Interviewer: A histidine on a loop of the target sits between contacts from both helices of a 67-residue minibinder. The target is a Knr4/Smi1-like domain-containing protein from Enterobacterales.

The target sequence: MKKLAQQVAAQGADIRPAKENEITTAEKVLRMQFSPEYKAYLSEFGLIAFGATEINGLGVPATSHLNILSAIEPLREGKDYPPQAVPLCDIGDGYYYLYDNRQHKILTWSMINGVVETSEEKLEAFLLRIIFDVES

The starting binder: SKEELRKLRERLHELRGQIRQALIDIIKIMEAIDAGDKEAEEKVKELMKEELKINKEYEETAKKVLQ

Folding the sequences together gives this model.
Amino acid sequence: MKKLAQQVAAQGADIRPAKENEITTAEKVLRMQFSPEYKAYLSEFGLIAFGATEINGLGVPATSHLNILSAIEPLREGKDYPPQAVPLCDIGDGYYYLYDNRQHKILTWSMINGVVETSEEKLEAFLLRIIFDVES
Amino acid sequence: SKEELRKLRERLHELRGQIRQALIDIIKIMEAIDAGDKEAEEKVKELMKEELKINKEYEETAKKVLQ
């Protein structure tokens, strides 16, 4: 994720890279297998906060609202929450971007309506676009 | 009422800023813990309590906006 790392450094976004044991512990707690793409995100950035945009992840305490261990809990009560998906970003009005570790896809998901859109955009390209307005 | 919704949304904006500042402070303290600062371990516990309190108010306020 070199382009994302360059933007994070250039713009001064807040990150806290996750350690390997934190990643494996989260997989165990969530009963999930993270994709290599998502593990790379967690290992390199943990989470990303910049301007109004906050991208969920690890690296911060488990009780933090940006830590996926906490952020996922209320979402699992929503409509047809995908079992291998983790939250990426709160869009507002009960809508979320999720990363689906089974399909390796980014989902737009609603608490009320379930999955409303699916994207095959790579995670790096997606994050560059929504955090920094960088098109690929 | 429109005025009540405006005040609730304004409060959500304020709480979002407080949550972001708490996140930044937690990151700095965890970096200090990684560097061996034992006093930082107690500070992070206090920041965690504050972050949880702010986030709980955010969730309650957001729930009111959706109603």

How do the two meet?

Designer: Every structure and outcome here is computed, and none is measured. That histidine, target His65, touches binder Ile19 in helix 1 and binder Glu51 and Asn55 in helix 2. Helix 1 also reaches target Glu54, on a strand, and target Arg16, on another loop.

Interviewer: Take R20H/A62L. Binder Arg20 forms a salt bridge with target Glu54, rests against Ala49 and hydrogen-bonds to the Gly51 backbone. Binder Ala62 has no steady contact. Is this variant a better binder than the start?

Designer: Yes, it is predicted to be far better, and becomes the running best. His20 keeps the bond to target Gly51, touches Ala52 and hydrogen-bonds to Glu54, while Leu62 reaches target Asp93 and Gly94. Binder Arg16 also shifts from target Glu54 to Asp90. Broader coverage of the Asp90 loop may help, but neither substitution can be credited alone.

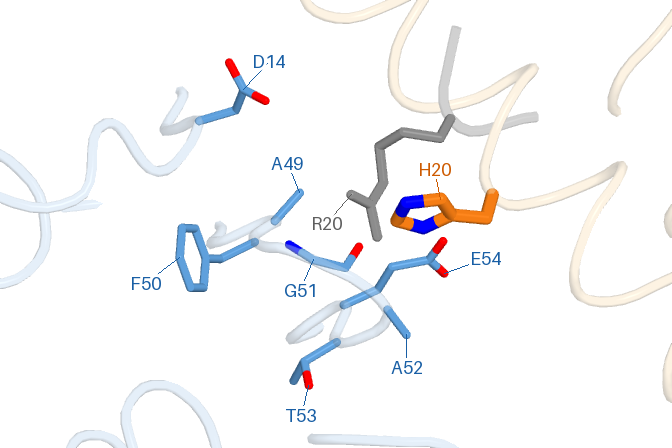
R20H near target Gly51, Ala52 and Glu54, with the old side chain gray, the new one orange and target residues blue. Dashes in these pictures mark polar contacts in a single prediction; a bond that most other predictions lack is treated as absent in the text.

Interviewer: Binder Glu59, in helix 2, lies against target Pro74. Will E59F let the binder engage more strongly?

Designer: Yes, more strongly in the prediction, so it is carried forward. Phe59 touches both target Pro74 and His65, whose rings probably suit an aromatic neighbor better than a carboxylate.

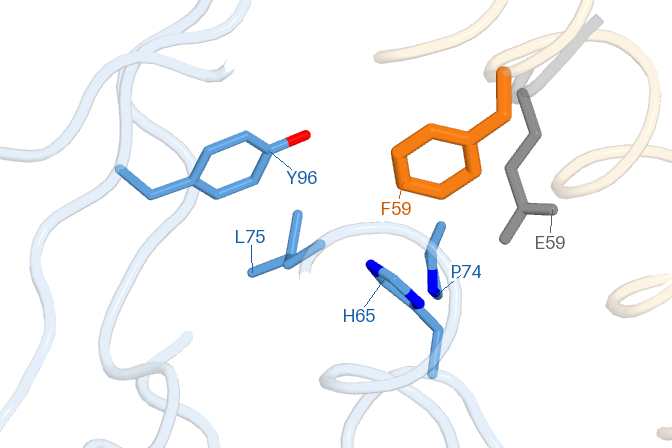
E59F beside target His65 and Pro74.

Interviewer: Binder Asp34, in helix 1, makes a salt bridge with target Arg16. How does D34Q alter the interaction?

Designer: The modelled interaction is diminished, so Asp34 stays. Glutamine still hydrogen-bonds to the arginine, which suggests that the negative charge is what matters.

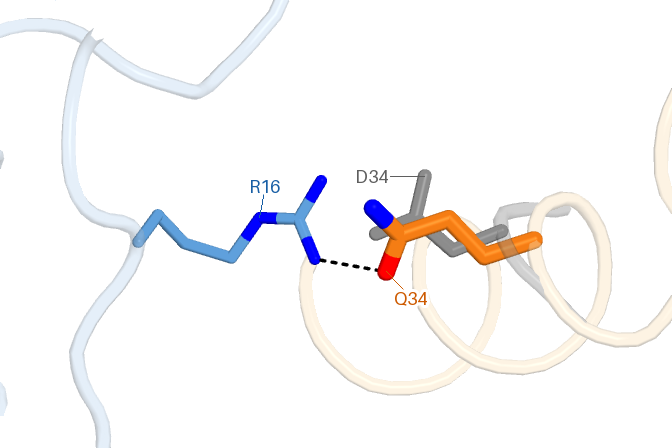
D34Q beside target Arg16.

Interviewer: Binder Asn55 rests on target His65. Does N55P lose affinity?

Designer: Yes, a great deal of predicted affinity is lost, and the variant cannot be reliably placed on the target. Proline lacks the backbone hydrogen that a helix needs, so it probably distorts helix 2.

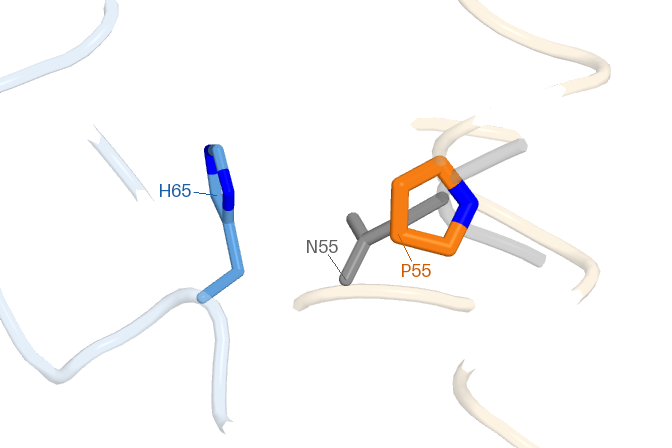
N55P near target His65, with the variant laid onto the earlier design's pose.

Interviewer: Binder Glu51 hydrogen-bonds to target Ser64 and the His65 backbone, and binder Leu66 nestles against target Met111 and Ile112. Is E51Y/L66D stronger or weaker than the running best?

Designer: Far weaker by prediction, with no dependable bound arrangement. Tyrosine may disrupt the hydrogen bonds, and aspartate brings charge to a greasy patch. Either or both could be responsible.

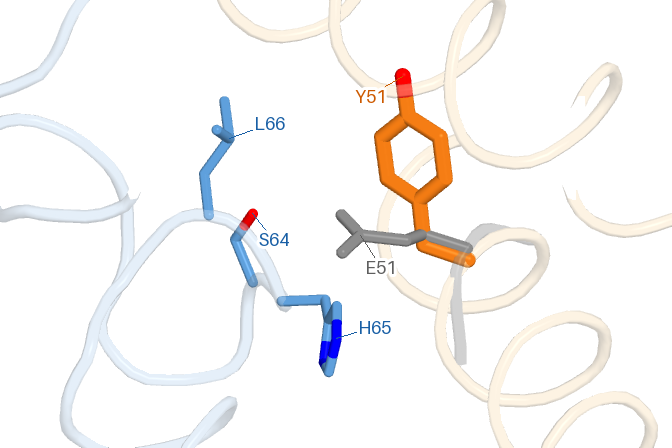
E51Y near target Ser64, His65 and Leu66, superimposed on the earlier design's pose.

Interviewer: Binder Glu31, in helix 1, sits near target Asp14, which is also negative. Is E31D a better binder?

Designer: No, the two are predicted to be on par, and Glu31 stays. Asp31 forms a salt bridge with target Arg16, but the contacts don't explain why that brings no gain.

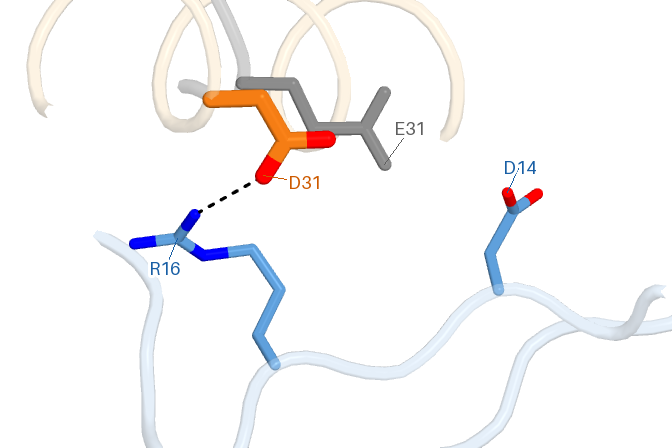
E31D with target Asp14 and Arg16.

Interviewer: Back to binder Asn55, against target His65. Will N55K make the binder engage more strongly?

Designer: No, about as strongly in the model, so it isn't kept. Lys55 hydrogen-bonds to target His65 and Ser70 and touches Pro74. Ordering a flexible side chain may cost what those contacts earn. This tolerance also fits a backbone explanation for the proline result.

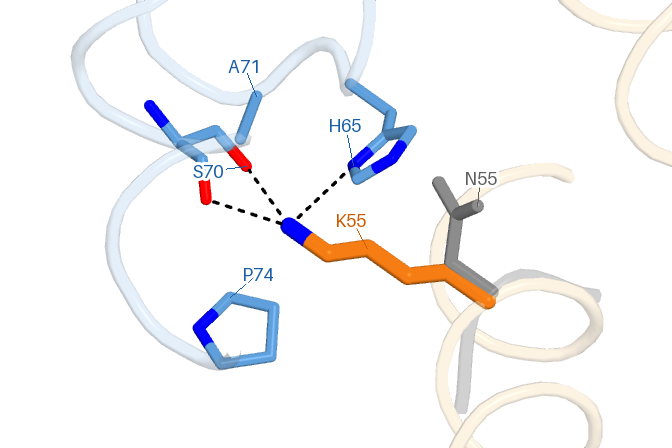
N55K among target His65, Ser70 and Pro74.

Interviewer: Binder His20 contacts target Gly51, Ala52 and Glu54. Binder Met48, in helix 2, covers target Pro61, Thr63 and Ser64. What does H20N/M48A do to the interaction?

Designer: It diminishes the computed interaction, and both earlier residues stay. Asn20 touches target Glu54 without the histidine's hydrogen bonds, and Ala48 only grazes its loop. Both smaller side chains seem to fit less closely, though their effects can't be separated.

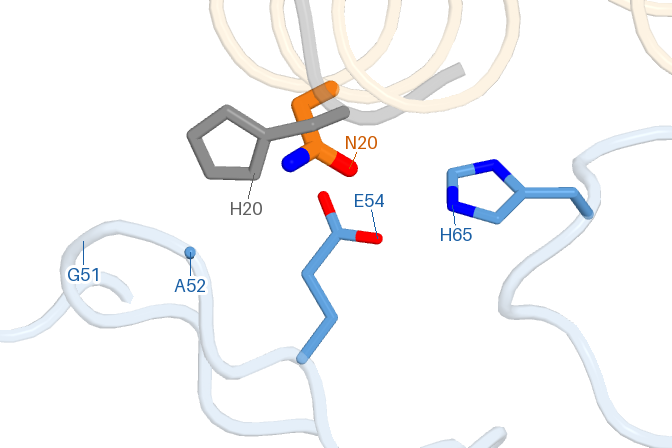
H20N near target Gly51, Ala52 and Glu54.

Interviewer: In the running best, binder Ile19 has no lasting target contact. Does I19R lose affinity?

Designer: No, it gains predicted affinity and becomes the running best. Arg19 lies along target His65 and forms a salt bridge with Asp90. A long, positive side chain plausibly suits this acidic neighborhood.

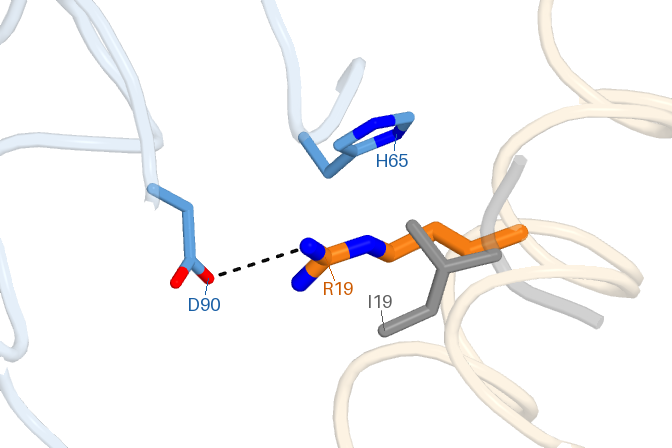
I19R with target His65 and Asp90.

Interviewer: With binder Arg19 now spanning target His65 and Asp90, is R19F stronger or weaker?

Designer: Weaker, by prediction. Phe19 still touches target His65 but cannot pair with Asp90, so packing alone appears insufficient.

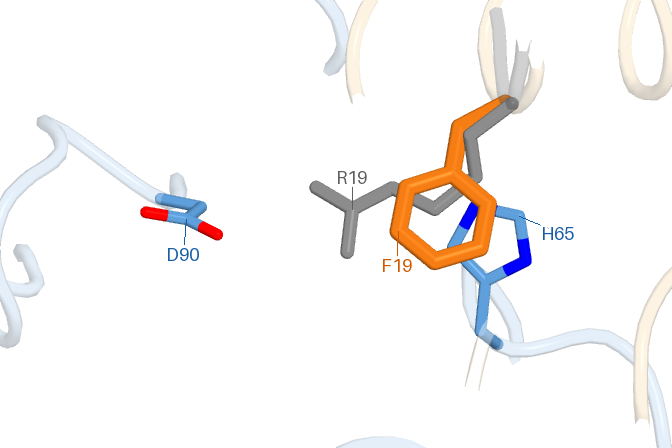
R19F with target His65 and Asp90.

Interviewer: Binder Leu23, in helix 1, contacts target Glu54, His65 and Leu66. Is the L23S version a better binder?

Designer: No, they are computed to be on par, and Leu23 stays. Ser23 still touches target Leu66 and hydrogen-bonds to His65, perhaps making up for the lost hydrophobic surface.

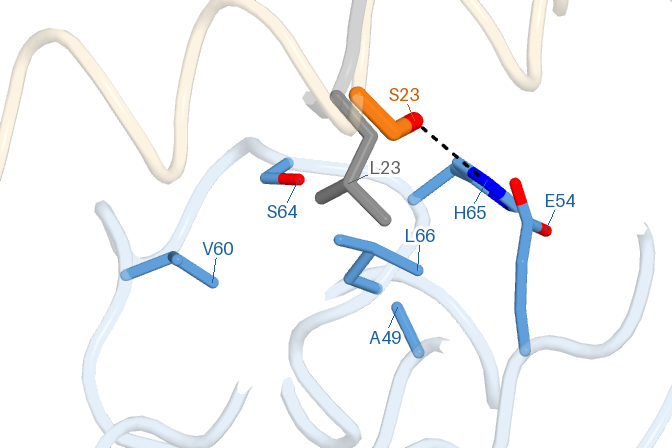
L23S among target Glu54, His65 and Leu66.

Interviewer: L23R/D34N replaces that same leucine and the binder aspartate paired with target Arg16. Will it engage more strongly?

Designer: No, it is expected to engage less strongly. Arg23 gains a salt bridge with target Glu54 and a hydrogen bond to the Gly51 backbone, but Asn34 scarcely reaches target Arg16. Given D34Q, the missing negative charge is a likely cause, though Arg23 may contribute.

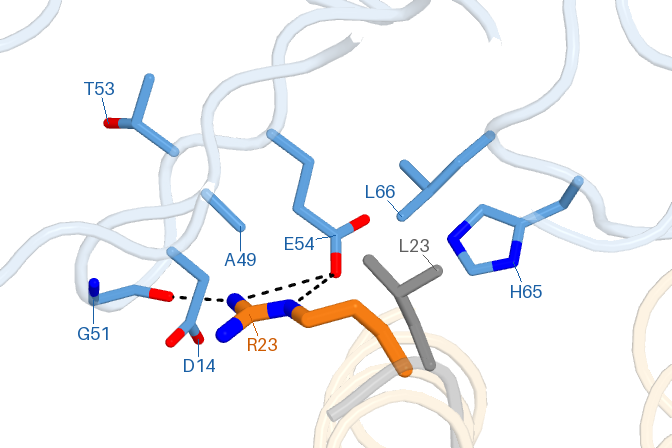
L23R near target Ala49, Gly51, Glu54 and Leu66.

Interviewer: Binder Leu62 lies over target Asp93 and Gly94. How does L62R change the interaction?

Designer: It leaves the predicted strength essentially unaltered, so leucine remains. Arg62 forms a salt bridge with target Asp90 and hydrogen-bonds to Tyr96, while binder Leu66 loses contact with target Met111 and Ile112. The gains and losses may cancel.

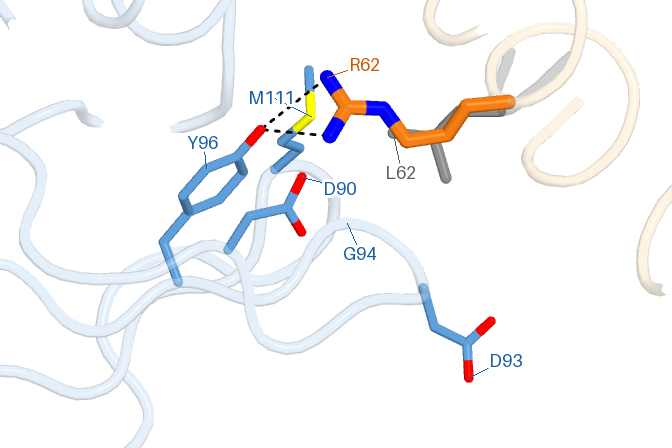
L62R among target Asp90, Asp93, Tyr96 and Met111.

Interviewer: R19K replaces the binder arginine that touches target His65 and Asp90. Is affinity lost?

Designer: No, modelled affinity is preserved, though Arg19 stays. Lys19 touches target His65 without a salt bridge to Asp90, so positive charge nearby may matter more than that particular pairing.

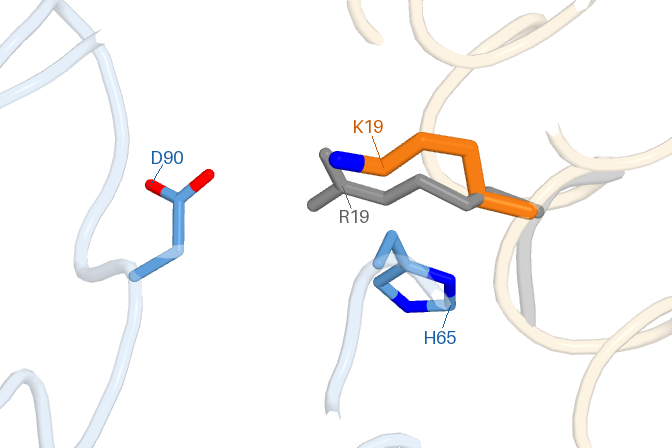
R19K with target His65 and Asp90.

Interviewer: Binder Leu12, in helix 1, just brushes target Asp93. Is L12Y stronger or weaker?

Designer: Neither. It is predicted to be about on par, and isn't carried forward. Tyr12 hydrogen-bonds to the target Asp93 backbone, a bond that may merely replace one to water.

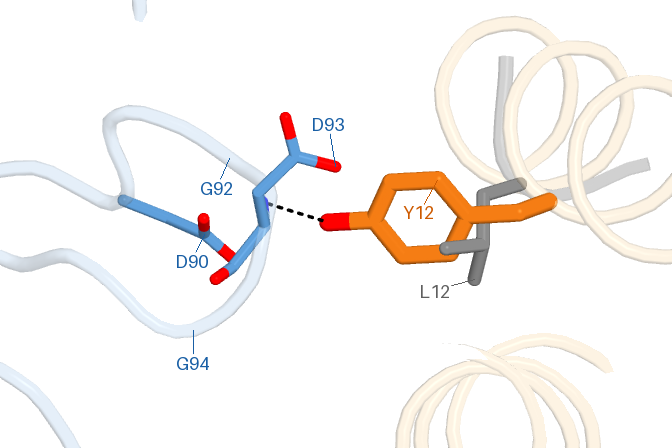
L12Y near target Gly92, Asp93 and Gly94.

Interviewer: Binder Arg16 holds target Asp90 through a salt bridge and a backbone hydrogen bond, and binder Arg19 contacts target Asp90 and His65. Is R16P/R19Q a better binder?

Designer: No, it is predicted to be far poorer. Pro16 makes no steady contact, Gln19 keeps only target His65, and binder Arg9 loses its salt bridge with target Asp93. Removing positive charge probably hurts, and proline may also bend helix 1, but the shares are unknown.

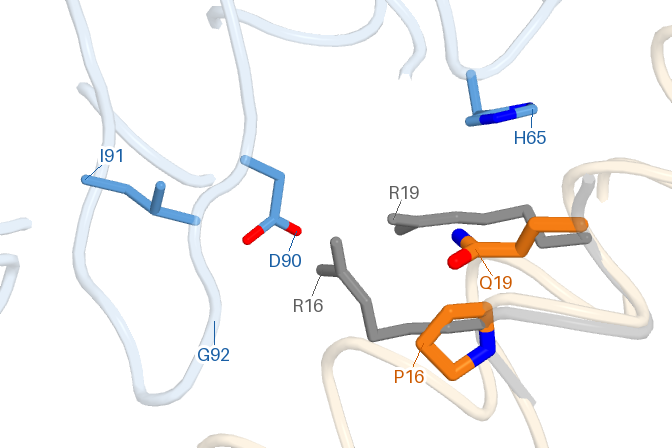
R16P/R19Q near target His65, Asp90, Ile91 and Gly92.

Interviewer: Which design ranks best overall?

Designer: The one carrying I19R/R20H/E59F/A62L, which is predicted to bind far better than the start.

Its sequence: SKEELRKLRERLHELRGQRHQALIDIIKIMEAIDAGDKEAEEKVKELMKEELKINKEYFETLKKVLQ

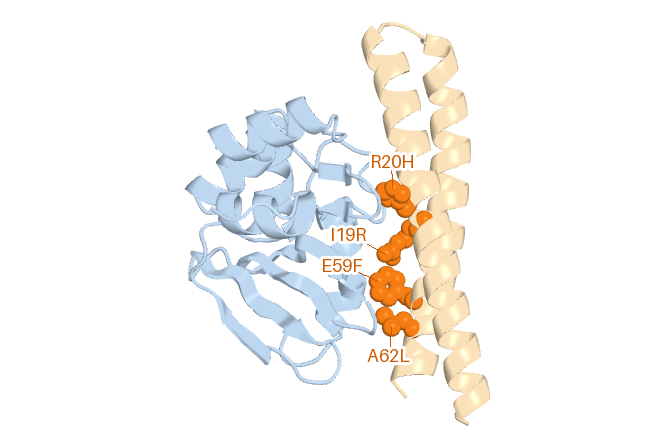
The whole final complex, with the target pale blue, the binder pale orange and side chains that differ from the start as orange spheres.

Interviewer: What does this target want from a binder?

Designer: The predictions favor complementary charges along helix 1: arginine or lysine at binder position 19, and probably arginine at 16, near target Asp90, with aspartate at binder position 34 facing target Arg16. They also favor phenylalanine at binder position 59, against target Pro74, and binder His20 and Leu62 as a pair, although arginine serves about as well at 62.

Binder Met48 and Leu66 supply hydrophobic contact, and binder Glu51 hydrogen-bonds to the target His65 loop. These look worth keeping, though the evidence comes only from double substitutions. Binder positions 12, 23, 31 and 55 allow some change, but extra polar contacts there bring no predicted gain. The predictions argue against proline within either helix, a neutral amide at binder position 34 and a purely hydrophobic side chain at binder position 19.